# Binder mutations at an acidic surface of a Perkinsus exonuclease domain

A surface that mixes carboxylates with aromatic and aliphatic side chains poses two demands: a binder must cover the nonpolar groups without stripping water from charges it cannot pair. The site examined here, on a 3'-5' exonuclease domain-containing protein from Perkinsus, is such a surface. All structures and binding effects are computational predictions, with no experimental measurement behind them.

Target sequence: MSTDTYVGDIHIVDGPDDLYEFCRNILFREPLGLDFEWNREFKGQNNPIALIQVATPTNGVLLFRCRPGEDLHPILRDALTCPNTVKVVCGFDSRDKKKLMESFGIEIPPRSLVDVSKEAQRQGMHKTGLKAICRDLQFNIFKPTYPNFHQWSGRLRKSQIRYAAADAWFPLLIAVEWGLIDIDESVQEQMLDLVDSYATV

Starting 77-residue minibinder: MLTPEDIERIRSIARRGAFRRGMSIREKNAIAKLRYAARAAAAGDADRSAELLSEFRRILRGSPNLDELVRKFPSLR

Initially, binder helix 1 presents Arg11 and Arg15 to target glutamates. Helix 2 runs across target Trp178, Leu137 and Phe139, and helix 3 reaches target Gln138. Each design mutates the incumbent, the best binder so far, and is compared with it.

## Tyr36→Phe, Arg39→Asn and Glu55→Lys

In the starting binder, Tyr36 rests against target Gln138 and Phe139, Arg39 forms a salt bridge with target Asp193, and Glu55 hydrogen-bonds to target Gln138. The predicted effect of mutating all three is much weaker binding. No reliable pose emerges. The design removes a hydroxyl, neutralizes one charge and reverses another, and these effects cannot be separated.

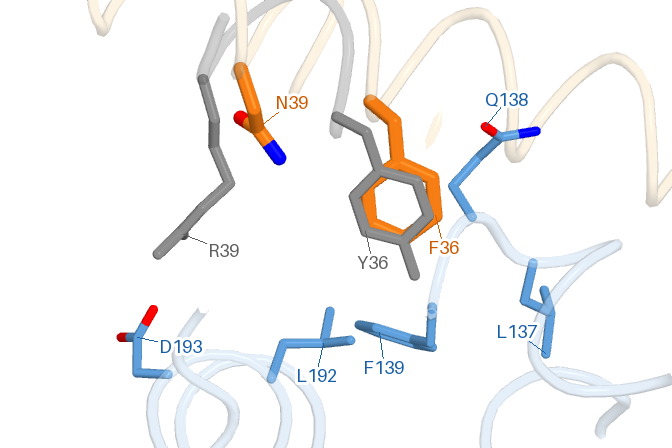
Tyr36→Phe and Arg39→Asn laid onto the earlier pose near target Gln138, Phe139 and Asp193, with old side chains gray, new ones orange and target residues blue. Only one of the repeated predictions is pictured each time, with dashes for its possible hydrogen bonds; only those that persist from model to model count as bonds in the text.

## Phe19→Arg

Binder Phe19, in helix 1, has no persistent contact with the target. Compared with the incumbent, Phe19→Arg is predicted to enhance affinity greatly. Arg19 forms a salt bridge with target Asp182, suggesting that a long cation exploits acidic surface that the ring leaves unused. Binder Tyr36 also gains a hydrogen bond to target Glu177, while binder Arg15 loses its bonds to target Gln188 and Glu189. This design becomes the incumbent.

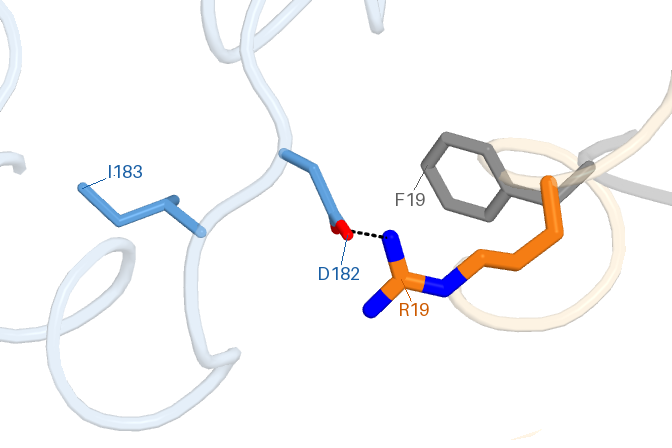
Phe19→Arg beside target Asp182 and Ile183.

## Arg35→Thr and Tyr36→Leu

In binder helix 2, Arg35 lies against target Gln188 and pairs with target Glu189. Tyr36 contacts target Phe139 and Leu192 and hydrogen-bonds to target Glu177. Predicted binding under these mutations is severely impaired, and the binder cannot be placed with confidence. Threonine cannot form the salt bridge, nor leucine the hydrogen bond, so either loss may contribute.

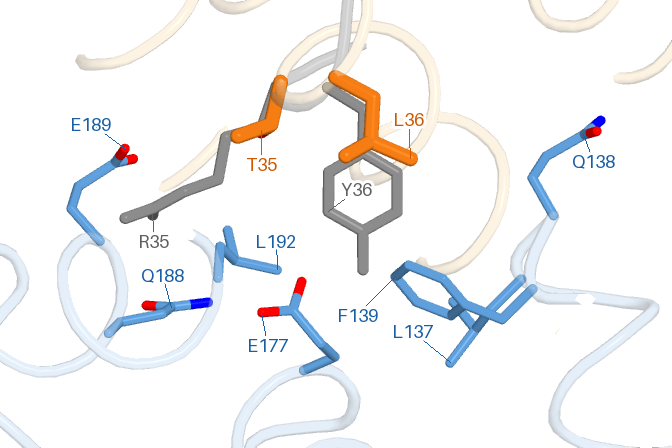
Arg35→Thr and Tyr36→Leu laid onto the earlier pose near target Phe139, Glu177, Glu189 and Leu192.

## Ala32→Val and Tyr36→Trp

Binder Ala32 only grazes target Leu137 and Glu177, while Tyr36, a turn along helix 2, hydrogen-bonds to that glutamate. Relative to the incumbent, this bulkier pair is predicted to bind worse. Val32 fits against both of its target neighbors, and Trp36 meets target Leu137, Phe139 and Leu192, but the hydrogen bond disappears. Added nonpolar contact apparently does not compensate, although neither mutation is isolated.

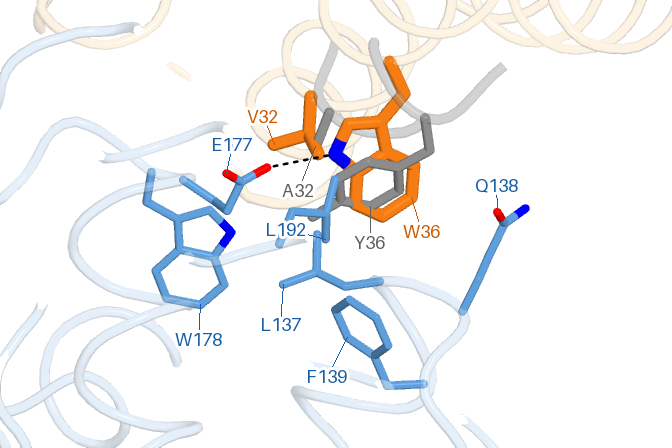
Ala32→Val and Tyr36→Trp among target Leu137, Phe139, Glu177 and Leu192.

## Lys28→Phe

Lys28, in binder helix 2, lies along target Trp178 and hydrogen-bonds to its backbone. The expected effect of Lys28→Phe is that binding becomes much weaker. The model offers no dependable pose. Losing the hydrogen bond or the charge may matter in this particular sequence, but the cause is unresolved.

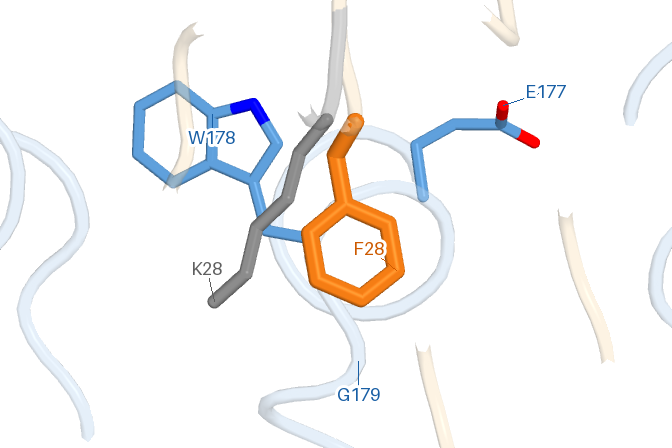
Lys28→Phe near target Glu177, Trp178 and Gly179.

## Asn29→Met

Binder Asn29 touches target Leu137 and hydrogen-bonds to target Trp178. Compared with the incumbent, Asn29→Met is predicted to reduce affinity. The pose shifts, and Met29 settles against target Gln123, Met125 and Trp178 without the hydrogen bond. Binder Ile25 loses its contact with Trp178 and its backbone bond to Gln123. The short amide plausibly helps hold helix 2 in register.

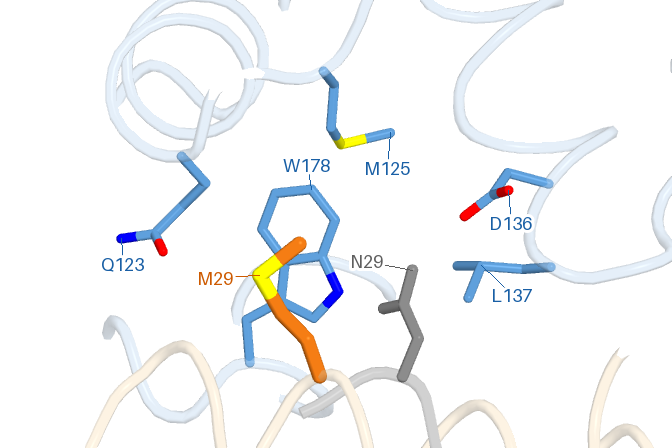
Asn29→Met among target Gln123, Met125, Leu137 and Trp178.

## Tyr36→Phe

This mutation removes only the hydroxyl from binder Tyr36, which contacts target Phe139 and Leu192 and hydrogen-bonds to target Glu177. Modelled binding is severely impaired, with no well-defined pose. Because the ring remains, the result suggests that the incumbent's current arrangement depends on the hydroxyl pairing with Glu177.

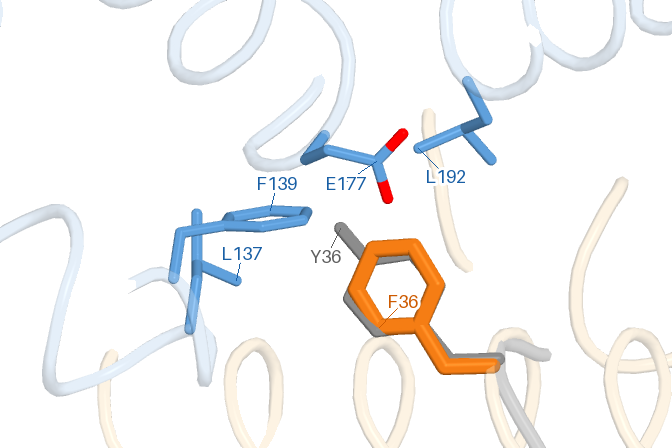
Tyr36→Phe laid onto the earlier pose near target Phe139, Glu177 and Leu192.

## Ser24→Glu and Lys28→Phe

Ser24, in the binder loop before helix 2, brushes target Gln123, and Lys28 contacts both the side chain and backbone of target Trp178. Relative to the incumbent, the double mutant is predicted to bind better, and it is carried forward.

The pose shifts, with Phe28 against Trp178. Binder Arg15 and Arg16 gain salt bridges to target Glu189 and Glu185, respectively, and binder Tyr36 loses its hydrogen bond to target Glu177. Since Lys28→Phe alone is strongly unfavorable, Glu24 appears to make the difference, yet its marginal contact with Gln123 does not explain how.

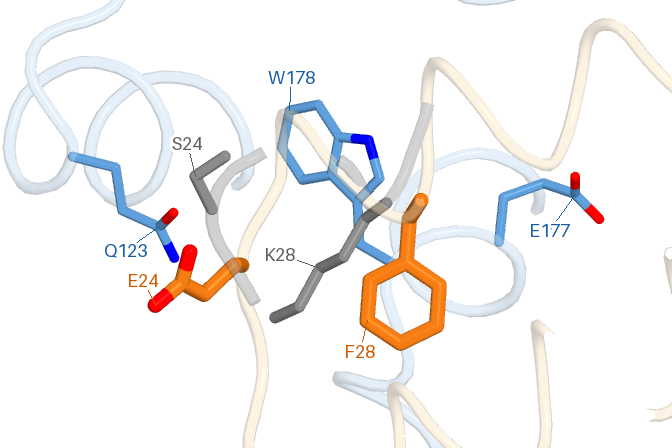
Ser24→Glu and Lys28→Phe near target Gln123, Glu177 and Trp178.

## Arg19→Tyr, Ile25→Tyr and Phe28→Asp

Binder Arg19 now hydrogen-bonds to target Gln188. Ile25 nestles among target Glu119, Ala120, Gln123, Met125 and Trp178, and Phe28 also covers Trp178. The computed effect of the three mutations is far weaker binding. No credible pose is found. Tyrosine may crowd the isoleucine's niche, and aspartate brings negative charge to a nonpolar contact near target Glu177, but no single cause is established.

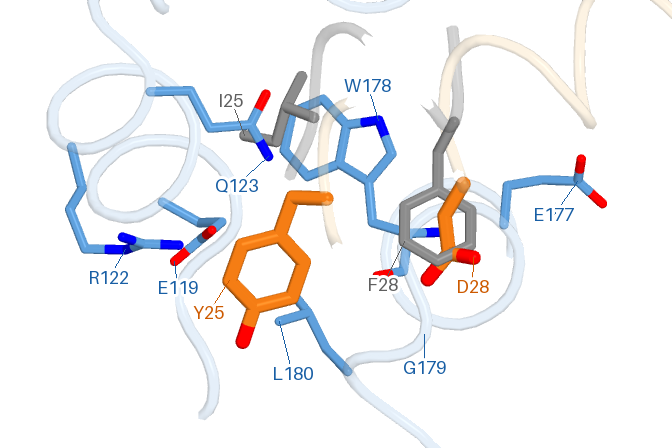
Ile25→Tyr and Phe28→Asp near target Glu119, Gln123, Glu177 and Trp178.

## Arg16→Asp, Ala18→Arg and Tyr36→Ala

Binder Arg16 pairs with target Glu185, Ala18 has no lasting target contact, and Tyr36 now rests against target Gln138. Compared with the incumbent, the combination is predicted to enhance affinity, and it becomes the new incumbent.

The pose moves again. Asp16 has no steady partner, but Arg18 reaches target Gly179 and hydrogen-bonds to target Gln188. Ala36 still touches Gln138, and binder Arg35 now pairs with target Glu177. Tyr36 may be dispensable because its bond to Glu177 is already gone. Arg18 is a plausible contributor, though the gain cannot be assigned to any one mutation.

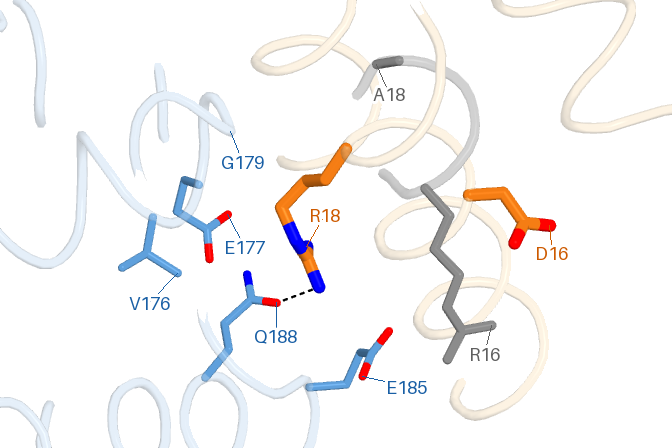
Arg16→Asp and Ala18→Arg near target Gly179, Glu185 and Gln188, with the old binder laid onto the new pose.

## Arg15→Ile

Binder Arg15 lies against target Glu185. Under Arg15→Ile, predicted binding is severely impaired. Ile15 scarcely reaches target Glu185 or Glu189, and binder Arg18 loses its contact with target Gly179 and its hydrogen bond to target Gln188. Arginine's length and charge probably help seat helix 1 on this acidic patch, even without a salt bridge at this position.

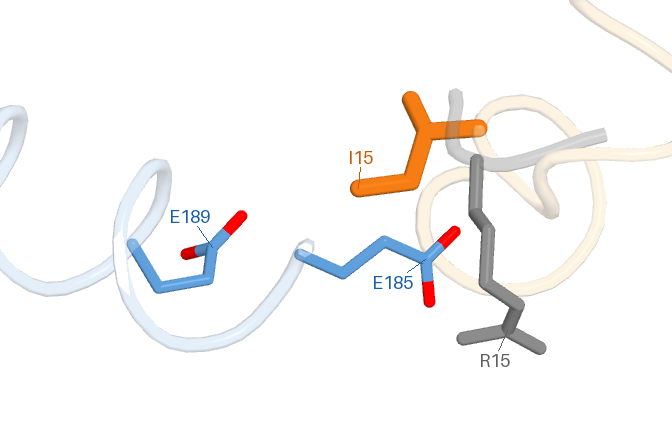
Arg15→Ile beside target Glu185 and Glu189.

## Arg15→Ser and Asn29→Tyr

Binder Arg15 contacts target Glu185, while Asn29 touches target Asp136 and hydrogen-bonds to target Trp178. Relative to the incumbent, this design is predicted to bind far worse. In a shifted pose, Ser15 makes only glancing contact. Tyr29 lies against target Gln123 and Trp178 but hydrogen-bonds to target Glu119 instead, and binder Ile25 loses target Glu119 and Ala120. Earlier single mutations at both positions are also unfavorable, so both may contribute.

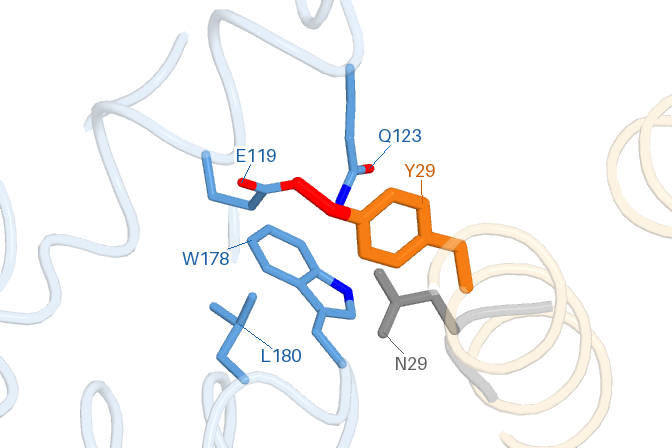
Asn29→Tyr near target Glu119, Gln123 and Trp178, with the old binder laid onto the new pose.

## Arg11→Ser and Arg35→Met

Binder Arg11 forms a salt bridge with target Glu189, and Arg35 pairs with target Glu177 while lying against target Leu192. The predicted effect of the two mutations is much weaker binding. The pose shifts, Ser11 has no stable contact, and Met35 touches Glu177 without balancing its charge. Losing these ion pairs is a reasonable explanation, though their individual shares are unknown.

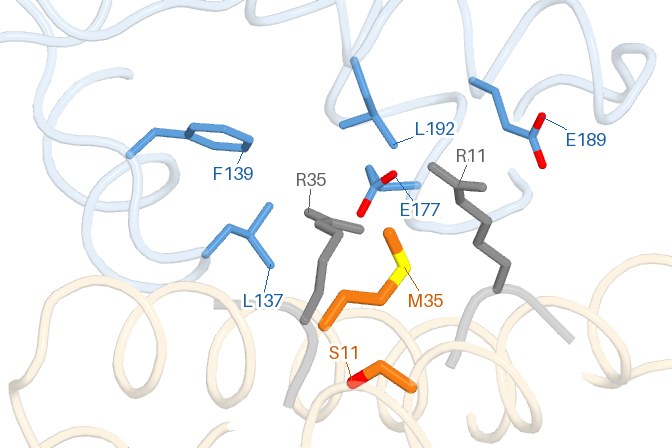
Arg11→Ser and Arg35→Met near target Glu177, Glu189 and Leu192.

## Arg11→Asn and Arg26→Met

Binder Arg11 pairs with target Glu189, whereas Arg26, in helix 2, has no consistent target contact. Compared with the incumbent, these mutations are predicted to reduce affinity sharply. Neither new residue engages the target, and the shifted pose pulls binder Ile25 from target Glu119 and Ala120. The missing Arg11 salt bridge, shared with the preceding design, is the likelier cause, but an indirect effect of Met26 remains possible.

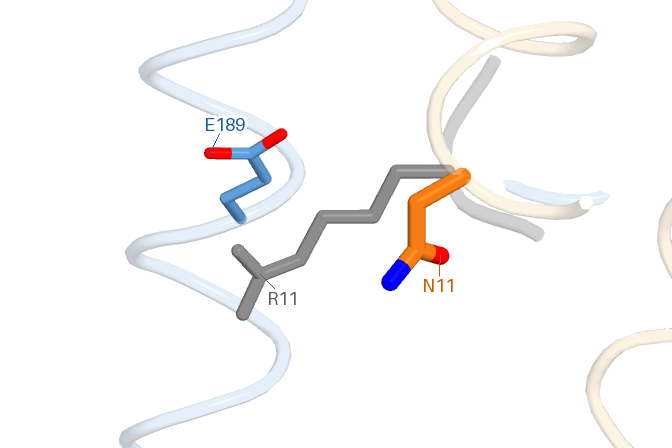
Arg11→Asn beside target Glu189.

## Phe28→Ala

Binder Phe28 rests against target Trp178. Under Phe28→Ala, modelled binding is severely impaired. Ala28 still touches the tryptophan, but binder Arg18 loses target Gly179 and binder Ile25 loses target Ala120. A methyl group presumably covers too little of the indole to steady the neighboring contacts.

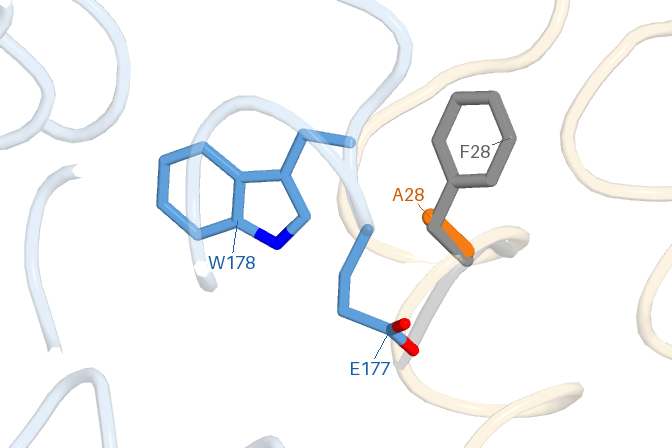
Phe28→Ala beside target Glu177 and Trp178.

## What the predictions favor at this site

The best design carries Arg16→Asp, Ala18→Arg, Phe19→Arg, Ser24→Glu, Lys28→Phe and Tyr36→Ala. It has a confidently modelled interface and is predicted to bind far better than the starting binder.

Final sequence: MLTPEDIERIRSIARDGRRRRGMEIREFNAIAKLRAAARAAAAGDADRSAELLSEFRRILRGSPNLDELVRKFPSLR

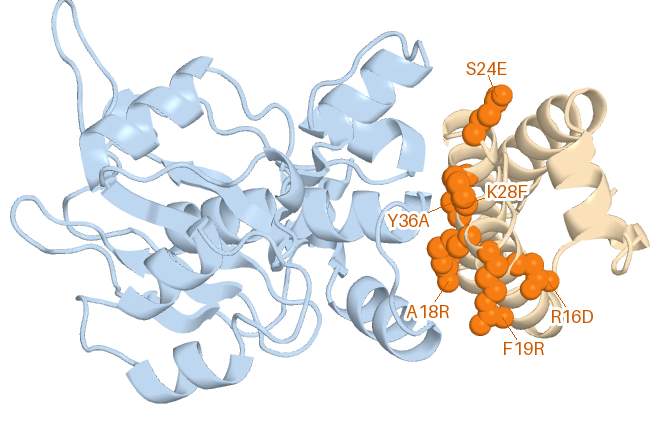
The final complex, with the target pale blue, the binder pale orange and side chains that differ from the start shown as orange spheres.

The predictions favor long, positive side chains facing the target's acidic stretch. Binder Arg11, Arg19 and Arg35 pair with target Glu189, Glu185 and Glu177, respectively, while binder Arg15 lies against Glu185 and binder Arg18 hydrogen-bonds to target Gln188. Single mutations support positions 15 and 19 most directly.

Around target Trp178, they favor a compact hydrophobic isoleucine at binder position 25, a small hydrogen-bonding asparagine at 29, and phenylalanine at 28 provided Glu24 accompanies it. Position 36 depends on the pose: tyrosine is favored while it bonds to target Glu177, and alanine suffices in the final arrangement.

The changes to avoid are replacing the final interface arginines with neutral residues, enlarging position 29, and shrinking position 28. Because mutations shift the pose, each preference is best supported in the sequence where it is observed.